The binder covers a patch of loops and a short stretch of helix on a bacterial thioredoxin domain-containing protein, where nonpolar side chains lie among polar and charged ones.

Target sequence: MRDRYLLTLLALPIVAGCSPRTPDRAEAAPPAETGLPPAVLRNRLRGVMLGTPQAKPDILLTTVDGAPFSLRDDTRGYLTLLFFGYTHCPDVCPVHVANISKVMKTLPDEISSRIRFVFVTTDPERDTPERLKGWLSGFHPAFIGVTGTPEQIKQAQIAAGLLPAGKEVVESTAPEAYLVSHAAQVIAFTSDDLAHIVYPFGIRQQDWANDLPILVGGWPQ

Starting binder, a 64-residue minibinder: NIEEDFKKFMKYLKRFKAVKKRFFKARKRGMTEEEEDRFYDQFSYLNRKKAPYPELFPEYYFGM

Structure prediction before any mutation:
């Protein structure tokens, strides 16, 4: 019943391809940032650049599986995201971890395989190896959970240039004053084993998605 | 000098903590997408303003 010439004219909706073509959608597969000048790449970064790069510290701790962990040796050659936090954190820690998890799941395997996210607990008393492992695996299977004694973790924070996040109770009138600024930043060590950039609270998923592919290629310059 | 830079950093950090407190209060009540974007714009601005000073953190721990 559809062999009439009118059916030929109904092909006009297909010929109504006067709809604008978006060639950039078909051709916009590769990131255009490859080969850009280093200063242009640095200016695109959304993190907070350090005036003086920090060396990757010699942190020696224990994974949630009970294996020795060396930050330098076990992350050598990777883009390393170092974060100190704890699973009972109500607000900041899960926001960072969830955002990084989502972005790593959407990145190409070629990029995401070159990234190591290292979560060091600041609350080893409550964050048992089993709890920390279970909590992190709910976000991403490749996330590295790390623990130690309270003194080892304090020294690791100092070595990373952070204020120790001890269990010091802030006055009850200002309980949030202790919290987030002490453990809020993610430190990014590029493949040169230097941190040129840090990521405080307020970094969106789109900011991670912008920066991680750039940083995996090495520090621009 | 370092002392002047530290005073600037502490001012921006204090402001950042205040915005963060308001953000989490608003998050508990539920935020519109537009309201959330305004908070993230404030965080981005303040992070840029305190960017010149992040290396001061290590010096406080080690007395440099």
């Amino acid at each position: 019943m559809r062999d009439r010439y009118l059916l030929t004219l109904l092909a006009l909706p297909i010929v109504a391809g006067c709809s604008p073509r978006t060639p950039d959608r078909a051709e916009a597969a590769p990131p255009a940032e490859t080969g850009l000048p280093p200063a242009v790449l640095r200016n695109r970064l959304r993190g907070v650049m350090l005036g003086t790069p920090q060396a990757k510290p010699d942190i020696l701790l224990t994974t949630v599986d009970g294996a020795p962990f060396s930050l330098r040796d076990d992350t050598r050659g990777y883009l390393t995201l170092l974060f100190f936090g704890y699973t009972h954190c109500p607000d900041v820690c899960p926001v960072h971890v969830a955002n990084i998890s989502k972005v790593m799941k959407t990145l190409p395997d070629e990029i995401s395989s070159r990234i190591r996210f290292v979560f060091v607990t600041t609350d080893p008393e409550r964050d048992t190896p089993e709890r920390l492992k279970g909590w992190l695996s709910g976000f991403h299977p490749a996330f590295i959970g790390v623990t130690g004694t309270p003194e080892q973790i304090k020294q690791a924070q100092i070595a990373a240039g952070l204020l120790p996040a001890g269990k010091e109770v802030v006055e009850s009138t200002a309980p949030e004053a202790y919290l987030v600024s002490h453990a809020a930043q993610v430190i990014a060590f590029t493949s040169d084993d230097l941190a040129h950039i840090v990521y405080p609270f307020g970094i969106r998923q789109q900011d991670w998605a912008n920066d991680l592919p750039i940083l995996v290629g090495g520090w621009p310059q | 000098n370092i002392e002047e830079d530290f005073k600037k950093f502490m001012k921006y950090l204090k402001r950042f903590k205040a915005v963060k407190k308001r953000f989490f209060k608003a998050r508990k009540r539920g935020m519109t997408e537009e309201e959330e974007d305004r908070f993230y714009d404030q965080f981005s601005y303040l992070n840029r303003k305190k960017a010149p000073y992040p290396e001061l953190f290590p010096e406080y721990y080690f007395g440099m």

All structures and binding effects here come from computation, not experiment. Each variant adds binder mutations to the baseline, the best design so far, and is compared with it. The first baseline is the starting binder, which the modelling cannot place reliably on the target.

## Variant 1

If K21→M, D37→K and F62→M go into the binder, is the complex more or less stable?

Prediction: About equally stable. M62, in the binder's third helix, rests against target L163 and S181–A183, while M21 and K37 make no lasting contact. The new packing brings no clear gain, and the baseline stays.

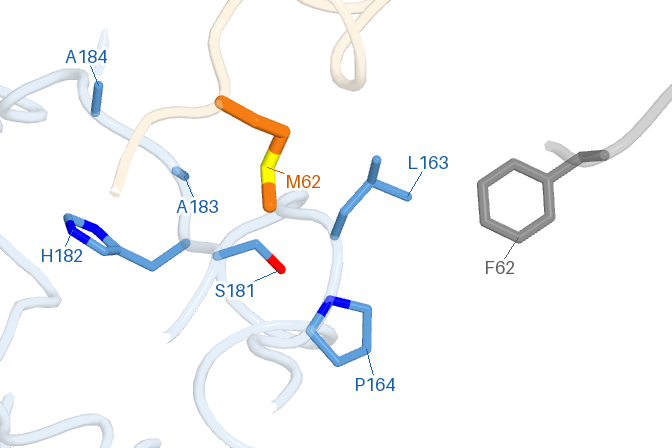
F62→M near target L163 and S181–A183, with the old binder overlaid on the new pose; old side chains are gray, new ones orange and target residues blue. In every panel, a dashed line is a polar contact in that particular model; only those that persist from model to model count as bonds in the text.

## Variant 2

Do F43→Q, K50→L and E55→F make the binder stick better?

Prediction: No, they make binding worse. Neither design settles into a dependable pose, so contacts cannot explain the decline. The mutations are dropped.

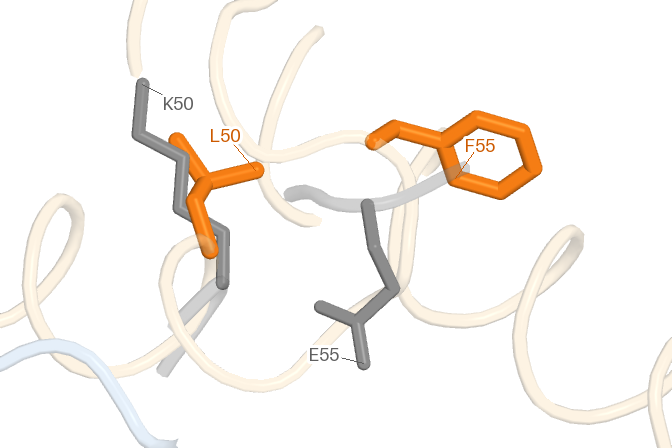
E55→F and K50→L, with the old binder overlaid on the new pose and no target residue close enough to draw.

## Variant 3

What is the binding consequence of F62→Q?

Prediction: Improvement. The binder now takes a defined pose. Q62 packs against target L163, H182 and A183 and hydrogen-bonds to the L163 backbone. An amide can pair with exposed backbone as phenylalanine and methionine cannot, which probably explains the gain. This becomes the baseline.

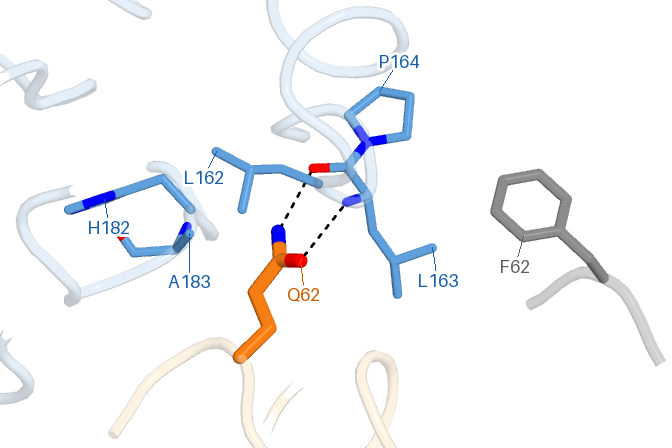
F62→Q beside target L163, H182 and A183, with the old binder overlaid on the new pose.

## Variant 4

Consider F39→L with G63→A. Do they raise, lower or preserve binding?

Prediction: They raise it. Neither new residue holds a contact, and position 63 loses its faint brush with target H182, but binder F24 gains packing on target V95. The benefit may be indirect, since alanine favors a helix more than glycine does. Both mutations carry forward.

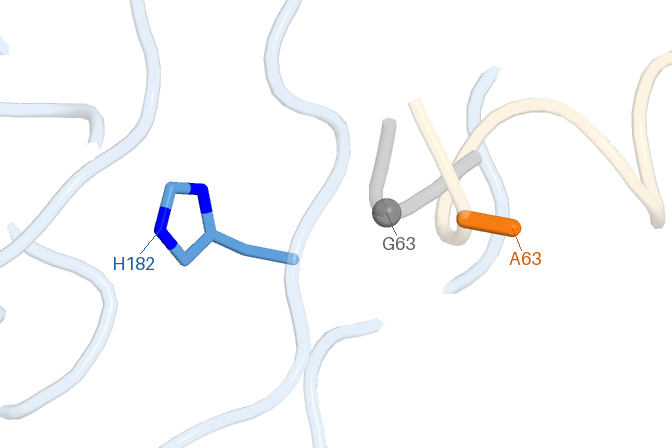
G63→A near target H182.

## Variant 5

Do R27→M, Y40→F and E59→K strengthen the binder's hold?

Prediction: No, binding gets much weaker. Position 27, in the first helix, moves from target V95 to D91, and binder F24 also leaves V95. F40 still meets target G202 and R204, and K59 still meets L163. Lost coverage of V95 may contribute, but no mutation is isolated. The baseline stays.

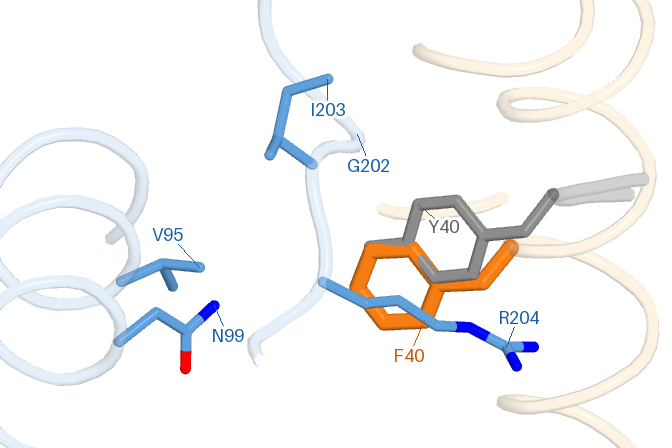
Y40→F among target V95, N99 and G202–R204.

## Variant 6

With F43→L, is the complex more or less stable?

Prediction: Much less stable. F43, in the second helix, lies against target F201 and G202; with leucine there, the binder has no reliable pose. This baseline seems to need the larger ring's packing, and F43 stays.

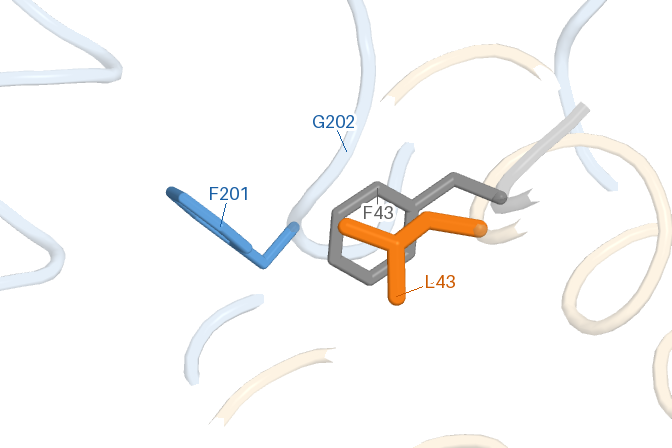
F43→L by target F201 and G202, with the variant overlaid on the earlier pose.

## Variant 7

Does combining F24→L, R27→Y and F43→L help the binder stick?

Prediction: Yes, it improves binding. The binder shifts, and L43 now covers target F201 and G202. L24 keeps target D91 and F201 but gives up V92 and V95, while Y27 takes over from arginine on V95. Binder K20 gains packing on F201, F23 gains V95, and Y40 gains a backbone hydrogen bond with R204.

The same F43→L that hurts alone fits here, suggesting that its effect depends on how the first helix sits. All three mutations enter the baseline.

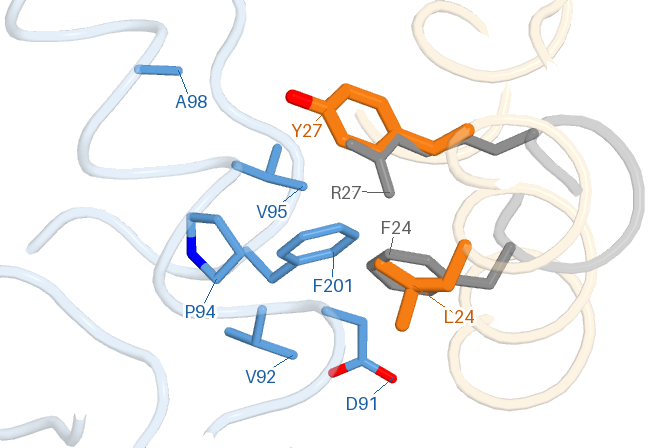
F24→L and R27→Y near target D91, V92, V95 and F201.

## Variant 8

What verdict describes the effect of Y40→F on binding?

Prediction: Decline, and a large one. The ring still lies against target G202 and R204, but the hydrogen bond to N99 and the backbone bond with R204 disappear. Binder S44 also loses its bond to R204. Only a hydroxyl is removed, so that group probably anchors this polar edge. Y40 stays.

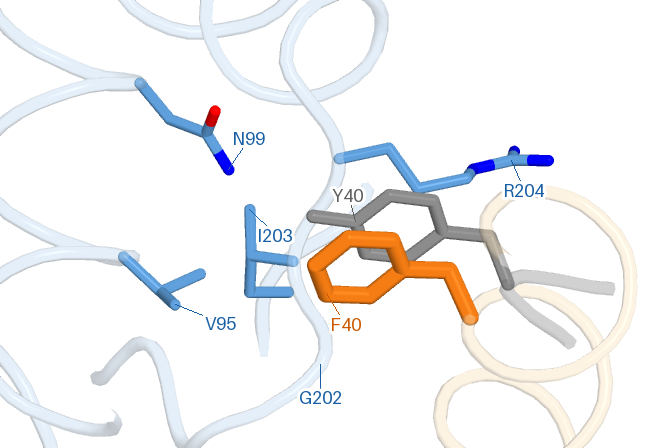
Y40→F beside target N99, G202 and R204.

## Variant 9

Consider R48→K, K50→L and P58→K. Do they raise, lower or preserve binding?

Prediction: They raise it. K58 hydrogen-bonds to the backbone of target G161, where proline makes no lasting contact. Binder K48 and L50 stay off the target. Elsewhere, binder A51 gains target V48, and S44 loses its bond to R204. The lysine's bond is a plausible cause, though not isolated. All three carry forward.

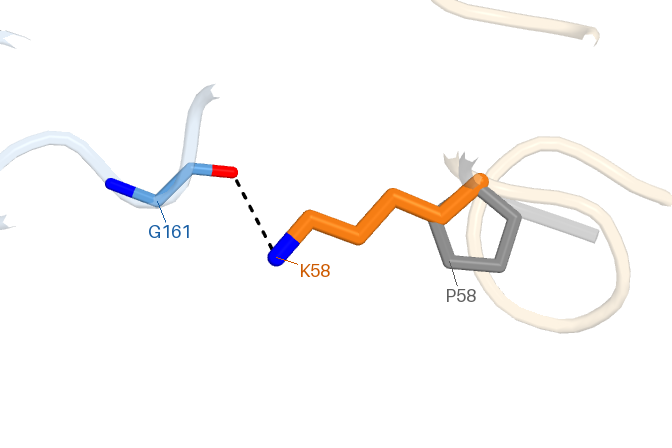
P58→K near target G161.

## Variant 10

Do E33→Q, Y40→R and Q62→E tighten the binder's grip?

Prediction: No, binding gets far weaker. No dependable pose remains. Position 33 has no steady contact to lose, but Y40 bonds to target N99 and R204, and Q62 to the backbone of G161 and L163. Arginine may repel R204, and glutamate cannot donate hydrogen bonds to backbone carbonyls. Either could contribute, and the baseline stays.

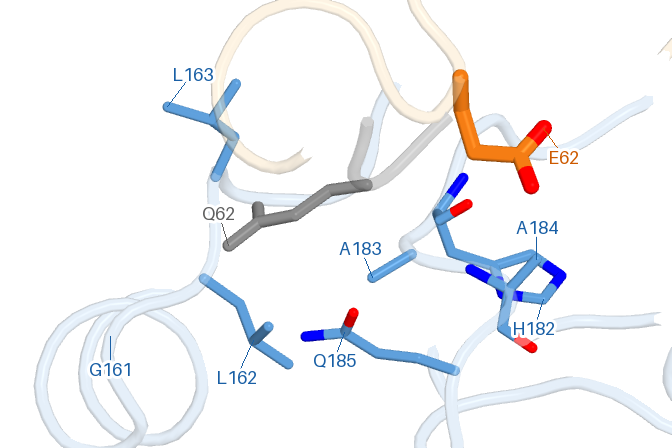
Q62→E near target G161–L163 and H182–Q185, with the variant overlaid on the earlier pose.

## Variant 11

If L24→F and Q62→F go in, is the complex more or less stable?

Prediction: Far less stable. The pose shifts, and F24 touches target D91 but no longer F201. F62 trades glutamine's bonds to target G161 and L163 for packing on Q185, V198 and P200 and a backbone-to-backbone bond with A184. These new contacts apparently fail to repay the losses. Both mutations are dropped.

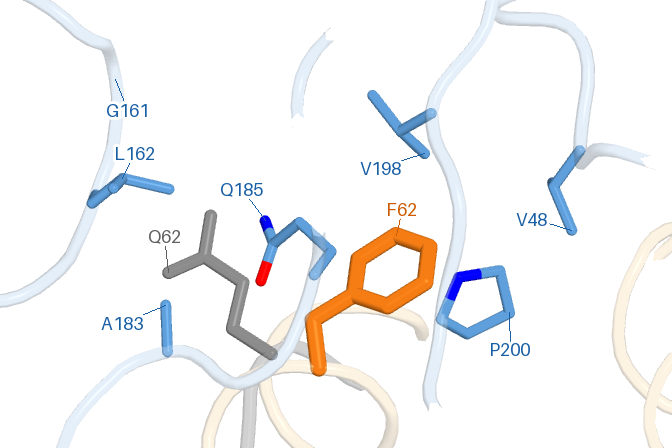
Q62→F among target G161, Q185, V198 and P200.

## Variant 12

Do Y27→V, E33→R and E59→K make the binder stick better?

Prediction: No, they make binding much worse. The short V27 loses target V95, K59 loses L163, and R33, like the glutamate before it, has no steady partner. The binder shifts, and Y40 loses its backbone bond with target R204. Losing packing on two helices probably matters, and the baseline stays.

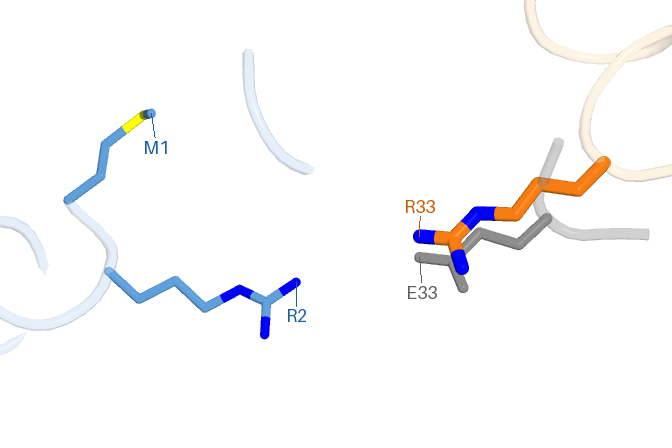
E33→R near target M1 and R2.

## Variant 13

What does L43→I do to binding?

Prediction: Decline. I43 keeps target F201 but loses G202. Binder N47 leaves target P200, and Y40 loses its backbone bond with R204. Isoleucine is as large as leucine but branches nearer the backbone, so shape is the likely problem. L43 stays.

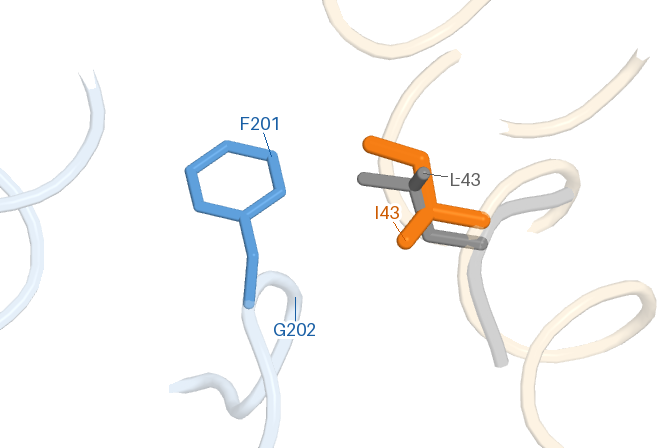
L43→I beside target F201 and G202.

## Variant 14

Consider D41→Q with Y61→I. Do they raise, lower or preserve binding?

Prediction: They lower it sharply. Neutral Q41 loses the salt bridge to target R204, and I61 loses tyrosine's light touch on V48, Q185 and P200. The pose shifts, drawing binder P54 off target V48 and L50. The charge pair is the clearer loss, but the effects are not separated. Neither mutation is kept.

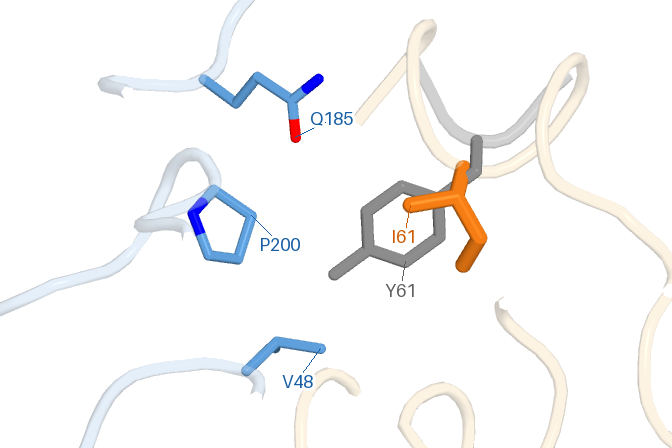
Y61→I near target V48, Q185 and P200.

## Variant 15

Does L43→R strengthen the binder's hold?

Prediction: No, binding gets weaker. R43 packs against target P200 and F201 and bonds to the F201 backbone, but leaves G202. The binder shifts, taking L24 off target F201 and breaking Y40's bond to N99. The long, charged side chain seems to disturb more than it adds. L43 stays.

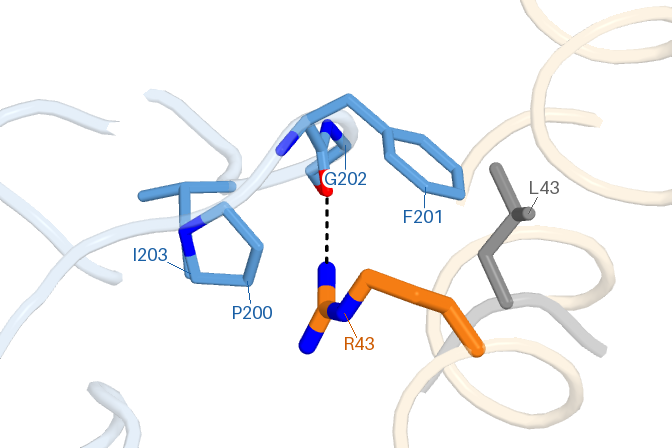
L43→R beside target P200–I203.

## Variant 16

With Y27→R, E59→K and Q62→F, is the complex more or less stable?

Prediction: Less stable. R27 still covers target V95, but K59 loses L163, and F62 exchanges the backbone bonds to G161 and L163 for packing on Q185 and V198. Binder P54 also leaves target V48 and L50. The third helix's loosened hold is a likely cause, and the baseline stays.

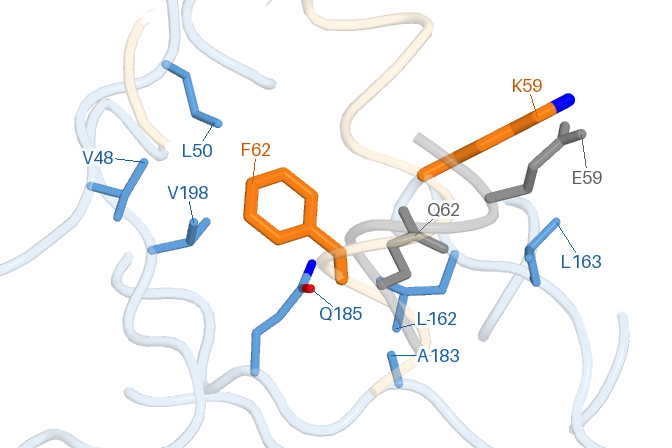
Q62→F and E59→K near target L163, Q185 and V198.

## Variant 17

Does E59→V help the binder stick?

Prediction: No, it makes binding far worse. Glutamate packs against target L163, which valine only grazes. The pose shifts, and the binder's loop loses packing, P54 on target V48 and L50 and E55 on L50. Valine's short reach and poor fit in helices may both contribute. E59 stays.

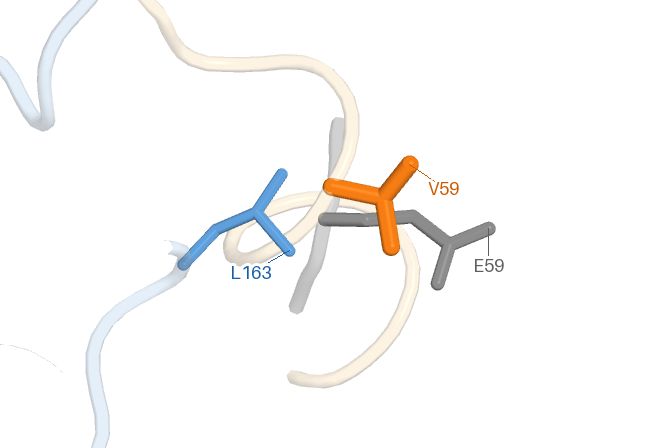
E59→V beside target L163.

## Variant 18

What verdict describes the binding effect of L24→F, K58→P and Q62→F together?

Prediction: Decline. F24 keeps target D91 and F201 and adds V92, while F62 packs against L162 and Q185. However, positions 58 and 62 lose their hydrogen bonds to the target's G161–L163 backbone, and Y40 loses its backbone bond with R204. Extra packing again seems a poor substitute, and the baseline stays.

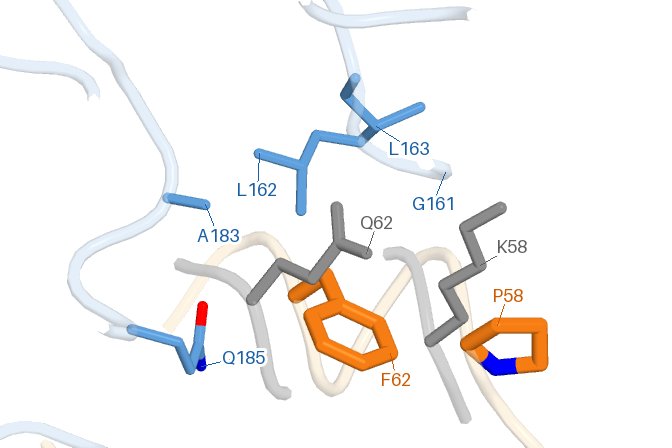
Q62→F and K58→P near target G161–L163 and Q185.

## What the target wants

Variant 9 is the best design, with a confidently modelled interface and far better predicted binding than the start. It carries F24→L, R27→Y, F39→L, F43→L, R48→K, K50→L, P58→K, Q62→F's alternative Q62 in place of the starting F62, and G63→A.

Final binder: NIEEDFKKFMKYLKRFKAVKKRFLKAYKRGMTEEEEDRLYDQLSYLNKKLAPYPELFKEYYQAM

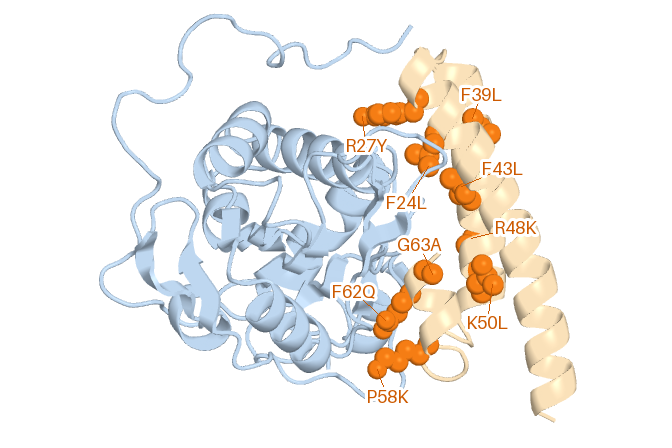
The whole final complex, with the target pale blue, the binder pale orange and side chains that differ from the start as orange spheres.

The predictions favor nonpolar packing over target V95 and F201, supplied by binder F16, F23, L24, Y27 and L43. Leucine suits position 43 better than isoleucine or arginine, but its gain over phenylalanine appears only alongside L24 and Y27. The binder's A51, P54 and E55 cover target V48 and L50.

Around this packing, the predictions favor specific polar partners: tyrosine at 40 for target N99 and R204, and glutamine at 62 for the G161–L163 backbone. Glutamate at 59 reaches target L163. Lysine at 58 bonds to G161 and aspartate at 41 pairs with R204, though neither is tested alone.

The changes to avoid, by these predictions, are removing the Y40 hydroxyl, shortening position 59 to valine, and trading the hydrogen bonds of Q62 for aromatic bulk.